A minibinder against a Streptomyces SMI1/KNR4 family protein

The starting design, a 92-residue minibinder, sets a helix and four strands against an SMI1/KNR4 family protein from Streptomyces. The helix meets an acidic stretch, while the strands cover a hydrophobic patch and reach a glycine-rich loop. All structures and outcomes here are computed predictions, untested by experiment.

Target sequence: MNDQTLPHDDYITAVADALDGYGITVADGGTSENDDLLDGWITFAPSSVNADAWPHGVILGWDQRNGWTLIEQGGGRNVDPLDPTAVCTFTSPQQVAFPVANALRGRMASGPSTNDGTWTWDPRPLEAAVAAWEKGES

Starting binder: SDEAVFDESMARVRRALRKLTRPNILFIHAQDDDGIPYILVVKVFLVEVAPDGTRTWDVYEDGFFRQDPDDPKRWEKVDDRAGQRVARVVAN

Predicted structure:
Amino acid sequence: MNDQTLPHDDYITAVADALDGYGITVADGGTSENDDLLDGWITFAPSSVNADAWPHGVILGWDQRNGWTLIEQGGGRNVDPLDPTAVCTFTSPQQVAFPVANALRGRMASGPSTNDGTWTWDPRPLEAAVAAWEKGES
Amino acid sequence: SDEAVFDESMARVRRALRKLTRPNILFIHAQDDDGIPYILVVKVFLVEVAPDGTRTWDVYEDGFFRQDPDDPKRWEKVDDRAGQRVARVVAN
């Protein structure tokens, strides 16, 4: 294996898939070890992003310590750390994707659409994998 | 100061580049001495891979932001270097 599988690879992919389910076209994404953090990022096709809300484009970022954040590209001024009480760091991909899709469209990221977090998502395997990675970090 | 946070954040970027093999976007969450949060966003591009595996990277600042101490939901742009190459890094 020339490239290592990181504990959050599948999680970032699942969020991208959930965004596609809300009609958002993902352009690119990646994961990395960022010093002592595991981080991930997702970019979007311009057709999925309201240019009035995000004149320079937008990146969705994640790491296990700081959670989810939307950041305007290209030196723009808009930064939206998603509300941690509604979008927890290890929450379901759908619970991330819904408010992100609304924010990209220039809508308020409020009013959860469903009970999605109650049916199938268990954050504990991801939390454990991240914790194990942290213990191996020297 | 803003520049001290930038320099420390760039040290973290340099450490991350030791493990990266593909172009990437890095988000560096930092704080100043007063605990004020900052975010540095950089895009990193692989310029060259030498025969011995040494990688040379260009690092471009995408944005550098500081949280407004009076309003946690507001962030202020703290420099005008967006789009500029802020480093060329050699990593093994």
């Amino acid at each position: 294996m020339n490239d290592q599988t990181l504990p959050h690879d599948d999680y970032i992919t699942a969020v991208a898939d959930a965004l596609d389910g809300y009609g958002i076209t993902v352009a690119d994404g990646g994961t990395s070890e960022n010093d002592d953090l595991l981080d991930g990022w997702i970019t979007f096709a311009p057709s999925s992003v309201n240019a009035d809300a995000w004149p320079h484009g937008v990146i969705l970022g994640w790491d296990q310590r700081n959670g989810w954040t939307l950041i305007e590209q290209g030196g723009g001024r808009n930064v939206d750390p998603l509300d941690p009480t509604a979008v927890c760091t290890f929450t379901s991909p759908q619970q991330v994707a819904f408010p992100v899709a609304n924010a990209l469209r220039g809508r308020m990221a409020s009013g959860p659409s469903t009970n999605d977090g109650t049916w199938t998502w268990d954050p504990r395997p991801l939390e454990a994998a991240v914790a194990a990675w942290e213990k191996g970090e020297s | 100061s803003d520049e001290a946070v930038f320099d420390e954040s760039m040290a973290r970027v340099r450490r991350a580049l030791r493990k990266l093999t593909r172009p990437n976007i890095l988000f560096i969450h930092a704080q100043d001495d007063d605990g004020i949060p900052y975010i540095l966003v950089v895009k990193v591009f692989l310029v060259e891979v030498a025969p011995d595996g040494t990688r040379t990277w260009d690092v471009y600042e995408d944005g550098f932001f500081r949280q407004d101490p009076d309003d946690p939901k507001r962030w202020e742009k703290v420099d005008d270097r967006a789009g500029q190459r802020v480093a060329r890094v050699v990593a093994n």

On the binder's helix, Arg12 and Arg15 form salt bridges with target Asp35, and Lys19 with target Glu33. The target's hydrophobic patch includes Trp41, Ile59, Ile71 and Val79. Every swap is in the binder, and each trial is built on and compared with the best design so far.

Trial 1 swaps Phe27 to Ile in the first strand, where the ring lies against target Trp41, Ile59, Gly61 and Ile71. Predicted binding strengthens greatly, and the swap is kept. Ile27 retains only the Ile71 contact and a backbone hydrogen bond to target Asn34. A compact, beta-branched side chain may suit this strand better.

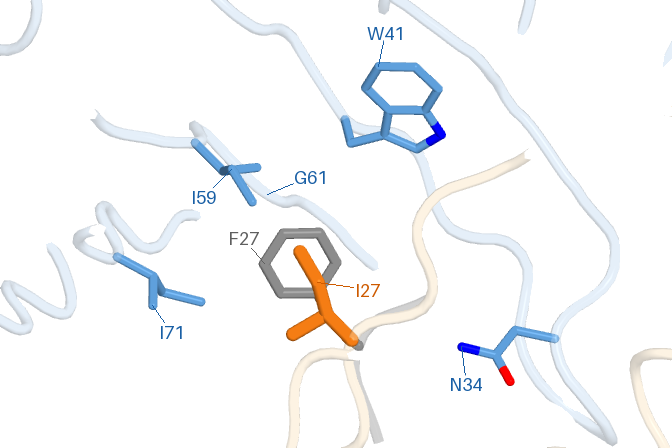
Phe27 (gray) to Ile (orange), with target Asn34, Trp41, Ile59, Gly61 and Ile71 in blue. Throughout, dashed lines are the polar contacts of just the one model drawn; the discussion ignores those that don't recur across predictions.

Trial 2 changes neighboring Leu26, which rests on target Asn34, to Thr. By the model, this variant is far less likely to bind, so Leu stays. No reliable placement emerges, though Thr may be too short and polar to replace leucine's packing.

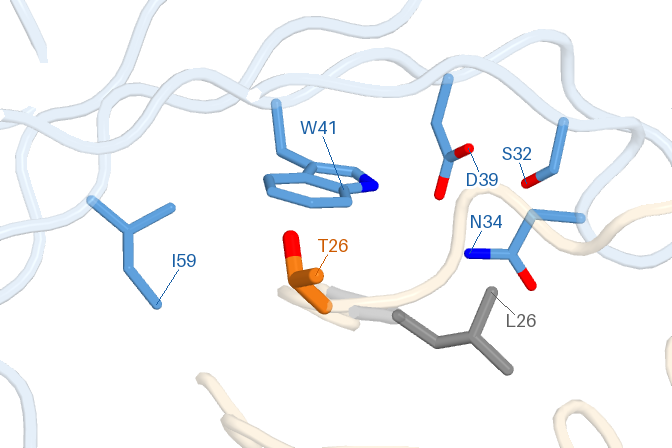
Leu26 to Thr, laid onto the earlier design's pose, near target Ser32, Asn34 and Asp39.

Trial 3 pairs Asn24 to Gly with Lys77 to Asn. First-strand Asn24 hydrogen-bonds to target Trp41, while fourth-strand Lys77 lies along target Gly75 and Gly76, bonding to the Gly75 backbone. The pair is predicted to strengthen binding and carries forward. Gly24 only grazes Trp41, Asn77 bonds to the Gly76 backbone, and binder Lys43 regains a hydrogen bond to target Gln73 lost in trial 1. A short amide may suit the loop, but either swap could be responsible.

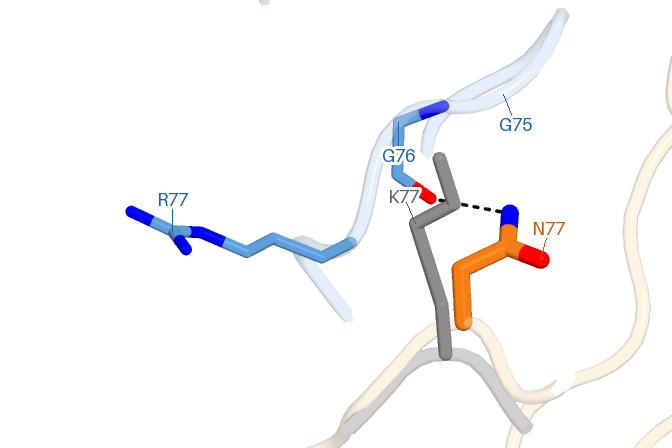
Lys77 to Asn beside target Gly75, Gly76 and Arg77.

Trial 4 swaps Gly24, which skims target Trp41, to Pro, and second-strand Ile39, which sits on target Ile71, to Leu. Modelled binding is much weaker, and both are dropped. Pro24 still skims Trp41 and Leu39 adds target Val79, but binder Lys43 loses its bond. Proline or the loss of beta branching may unsettle the sheet.

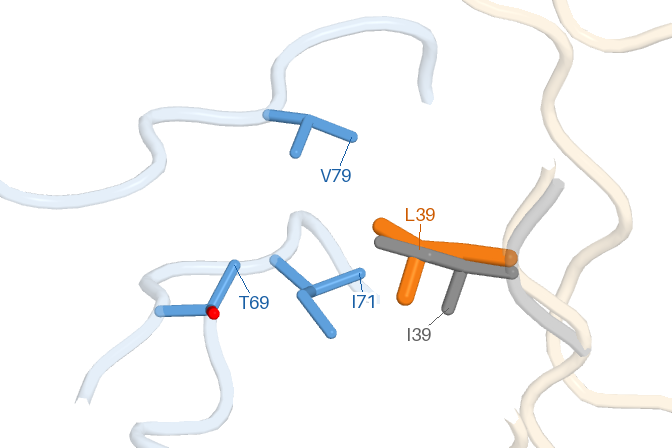
Ile39 to Leu near target Thr69, Ile71 and Val79.

Trial 5 changes Pro23, a loop residue with no steady contact, to Ile, and Ile27, against target Ile71, to Val. The model makes binding far less likely, and neither is kept. Ile23 brushes target Trp41, Val27 keeps the same partners, and binder Lys43 lets go of target Gln73. The loop may need proline's stiffness, or Val may be too small.

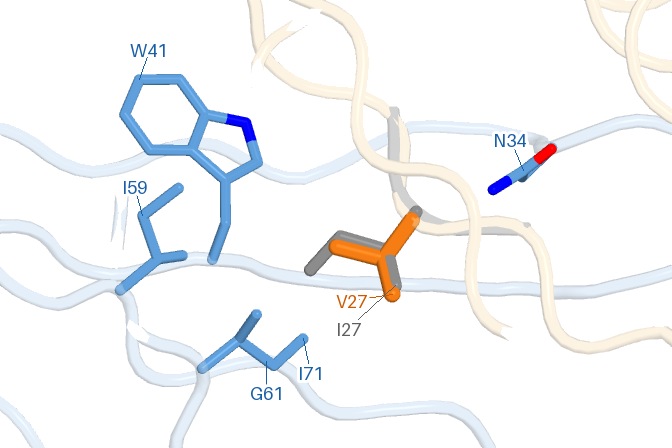
Ile27 to Val among target Asn34, Trp41 and Ile71.

Trial 6 swaps Arg74, in a loop without steady target contact, to Lys. Predicted binding is about the same, so Arg remains. Lys finds no partner either and preserves the charge, which probably explains the tie.

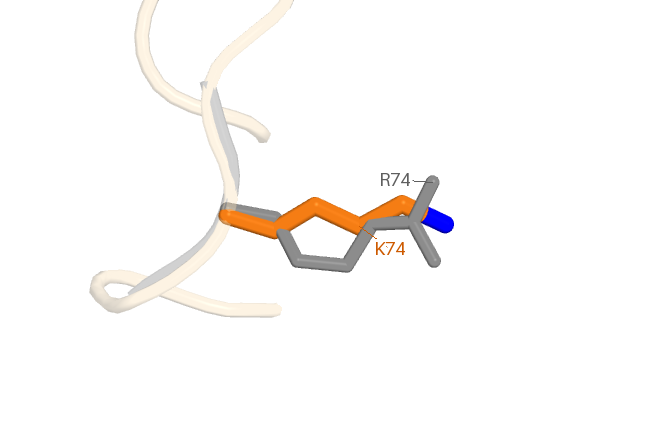
Arg74 to Lys, with no target residue close enough to draw.

Trial 7 takes Arg15, salt-bridged from the helix to target Asp35, to Phe. The swap is predicted to weaken binding and is discarded. Phe still touches Asp35 but cannot pair with its charge, the likely cost. Binder Leu26 and Lys43 also lose their contacts.

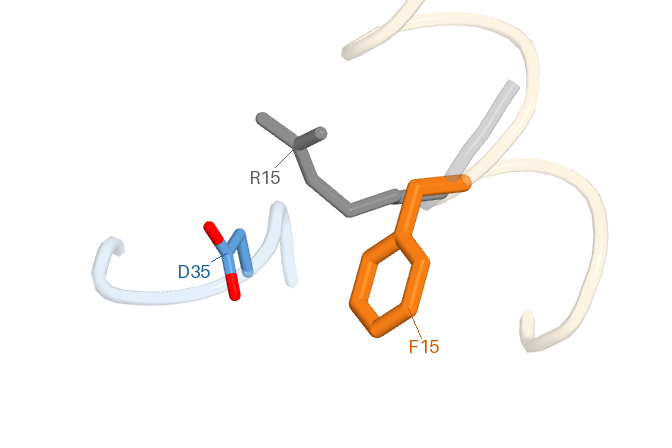
Arg15 to Phe beside target Asp35.

Trial 8 changes second-strand Lys43, bonded to target Gln73, to Arg, and fourth-strand Trp75, resting on target Val79, to Val. Computed binding hardly moves, and neither is adopted. Arg43 loses the bond, while Val75 touches target Arg77 and Val79, both of which binder Phe65 leaves. A new salt bridge from binder Lys73 to target Asp80 may offset the losses.

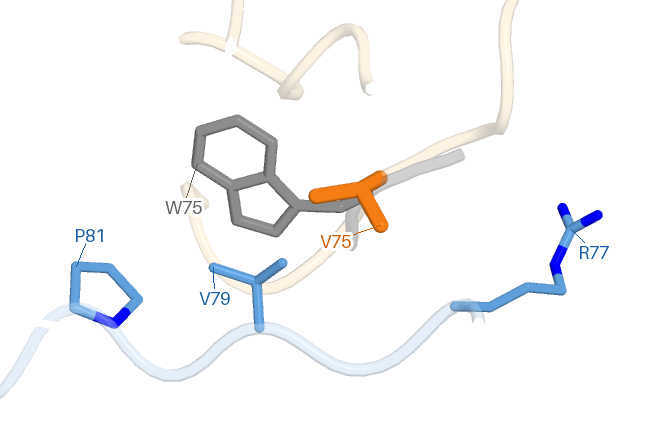
Trp75 to Val near target Arg77, Val79 and Pro81.

Trial 9 swaps the helix's Ala16, tucked against target Asn34, to His, and Ile39, on target Ile71, to Tyr. Predicted binding falls sharply, so both revert. His16 hydrogen-bonds to the target's Glu33 backbone and Tyr39 to its Thr69, yet binder Arg12, Leu26 and Ile27 lose contacts at target Asn34 and Asp35. The added bulk may push the surfaces apart.

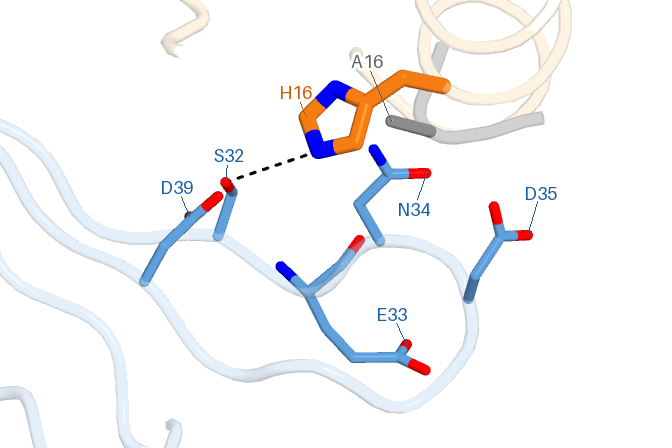
Ala16 to His beside target Glu33, Asn34 and Asp35.

Trial 10 changes Thr21, a loop residue grazing target Asn2, to Lys, and Ile39, on target Ile71, to Thr. This design is less likely to bind, by the model, and is set aside. Lys21 scarcely reaches target Met1, and Thr39 scarcely reaches Ile71. Lost hydrophobic packing may outweigh a new salt bridge from binder Arg22 to target Asp28.

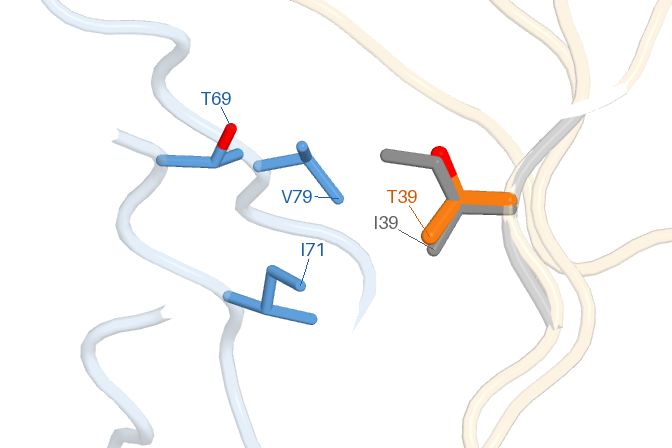
Ile39 to Thr near target Thr69, Ile71 and Val79.

Trial 11 swaps both Lys43 and Trp75, partners of target Gln73 and Val79 respectively, to Ser. Binding is expected to weaken, and the originals stay. Ser43 makes no steady contact, while Ser75 keeps Val79 and bonds to the target's Arg77 backbone. The serines may cover too little surface, and the Asp80 salt bridge of trial 8 is absent.

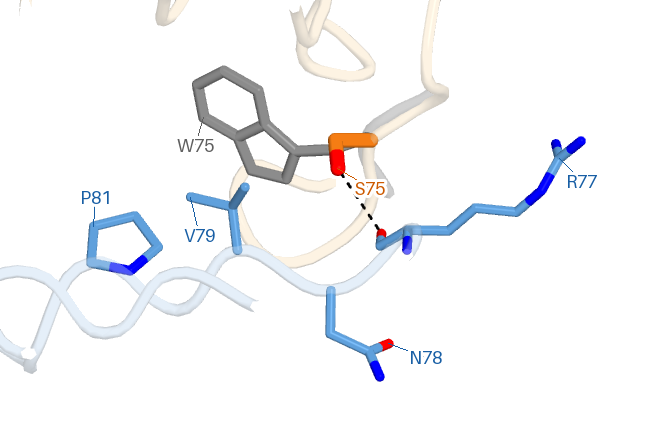
Trp75 to Ser near target Arg77, Asn78 and Val79.

Trial 12 takes Thr21, lightly touching target Asn2, to Asn, and first-strand His29, against target Asn66, to Gln. The model predicts weaker binding, so neither carries forward. Asn21 settles on Asn2 and hydrogen-bonds to target Asp3, and Gln29 keeps Asn66. These contacts do not explain the decline.

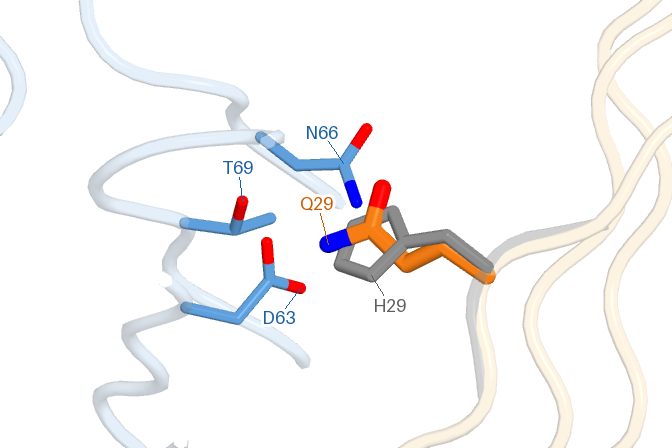
His29 to Gln near target Asp63, Asn66 and Thr69.

Trial 13 swaps only His29, on target Asn66, to Phe. Binding becomes less likely by the model, and His stays. Phe also meets Asn66, but a wholly nonpolar ring may fit these polar surroundings poorly.

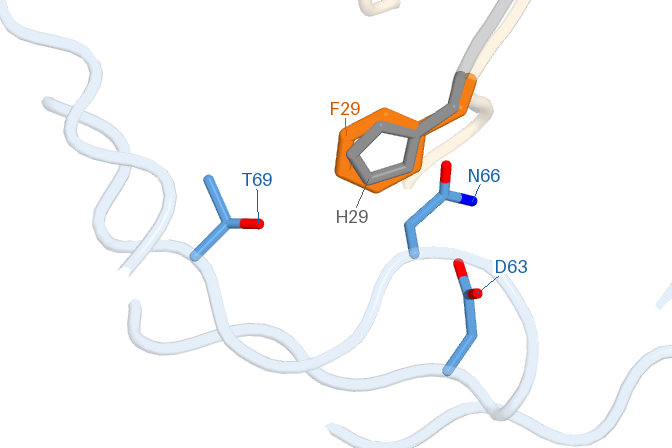
His29 to Phe near target Asp63, Asn66 and Thr69.

Trial 14 changes Gly63 to Ser and Phe65 to Lys in the third strand. Gly63 has no steady partner, while Phe65 touches target Ile71, Gly76, Arg77 and Val79. Predicted binding strengthens, making this the best design so far. Ser63 meets target Gly74, and Lys65 keeps Val79 while hydrogen-bonding to the backbone of target Glu72, Gly74 and Gly76. Binder Lys73 gains a backbone bond to Val79 and a salt bridge to target Asp80. Lysine's amine plausibly suits the loop's carbonyls, though neither swap is tested alone.

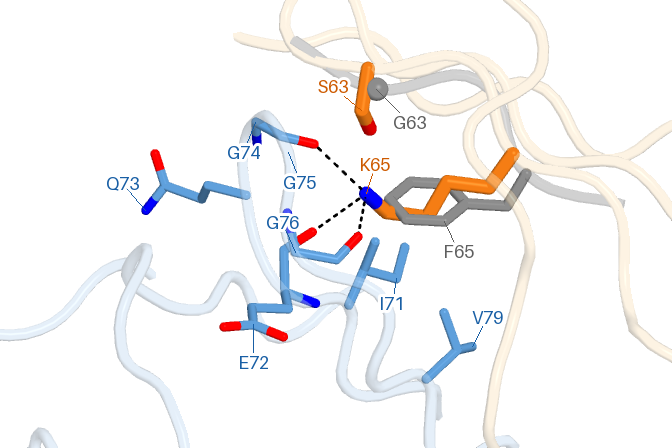
Phe65 to Lys and Gly63 to Ser beside target Glu72, Gly74, Gly76 and Val79.

Trial 15 swaps His29, on target Asn66, to Tyr, and Arg74, now touching target Arg77 and bonded to target Asn78, to Lys. The model finds binding about equally likely, and neither is retained. Tyr29 adds a hydrogen bond to target Thr69, Lys74 keeps Asn78, and binder Arg22 pairs with target Asp3. The hydroxyl may supply the polarity Phe lacks.

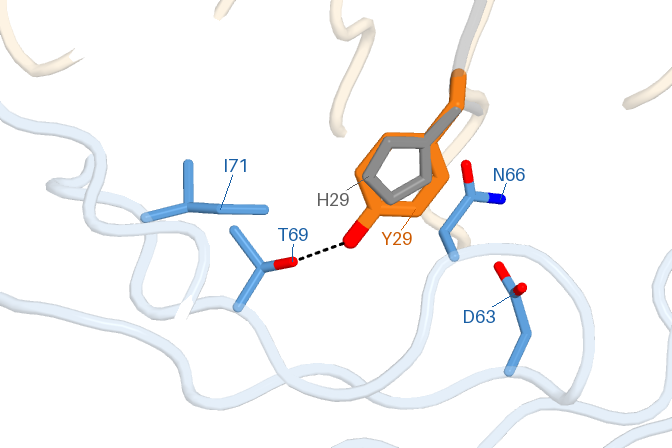
His29 to Tyr near target Asn66, Thr69 and Ile71.

Trial 16 changes Leu26, against target Asn34, to Asn, and Pro72, a loop residue grazing target Val79, to Val. Modelled binding weakens greatly, and both are rejected. The new residues make only glancing contacts, and the binder shifts, pulling its Ala16 and Lys19 off the target and bringing its Phe64 on. Trial 2 suggests that losing Leu26 could be enough.

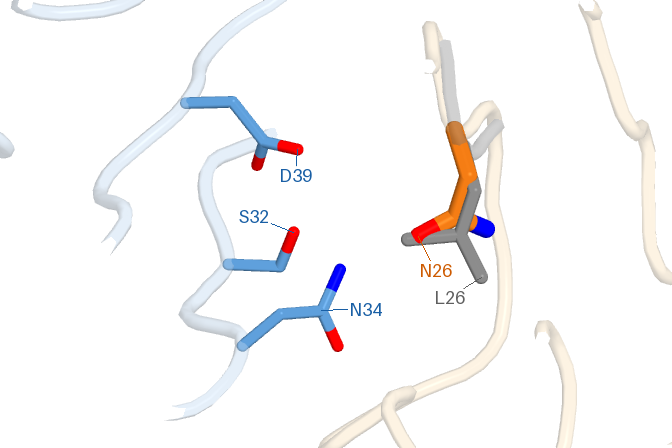
Leu26 to Asn near target Ser32, Asn34 and Asp39.

The best design overall comes from trial 14 and carries Gly24, Ile27, Ser63, Lys65 and Asn77. By the model, it is far more likely to bind than the start, and its interface is confidently predicted.

Final binder: SDEAVFDESMARVRRALRKLTRPGILIIHAQDDDGIPYILVVKVFLVEVAPDGTRTWDVYEDSFKRQDPDDPKRWENVDDRAGQRVARVVAN

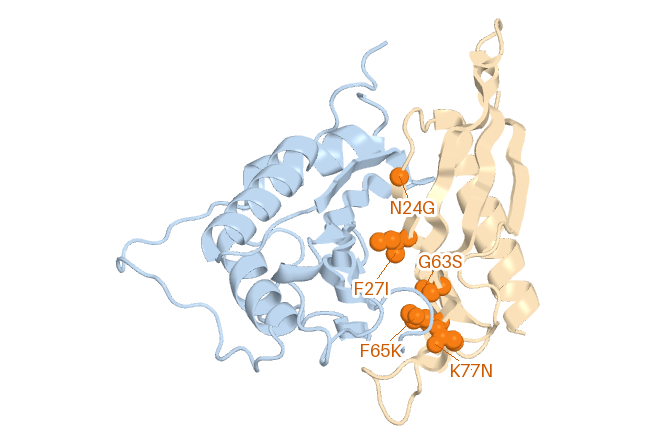
The final complex, with the target pale blue, the binder pale orange and side chains that differ from the start as orange spheres.

The predictions favor a binder with an aliphatic center: Ile25 on target Trp41 and Ile59, Leu26 on target Asn34, and Ile27, Ile39 and Val41 around target Ile71. On the helix, they favor positive Arg15 and Lys19 facing target Asp35 and Glu33, with small Ala16 between. Along the target's glycine-rich loop, the preferred design offers hydrogen bonds from Lys43, Asp62, Lys65 and Asn77, and binder position 29 appears to suit a ring with a polar group.

Single swaps argue against Phe at binder positions 15, 27 and 29, and Thr at 26. Paired swaps warn, less certainly, against bulk at 16, Pro at 24, replacing Ile39, or trimming both 43 and 75 to Ser. Extra hydrogen bonds do not improve predicted binding in the variants that give up the contacts at target Asn34.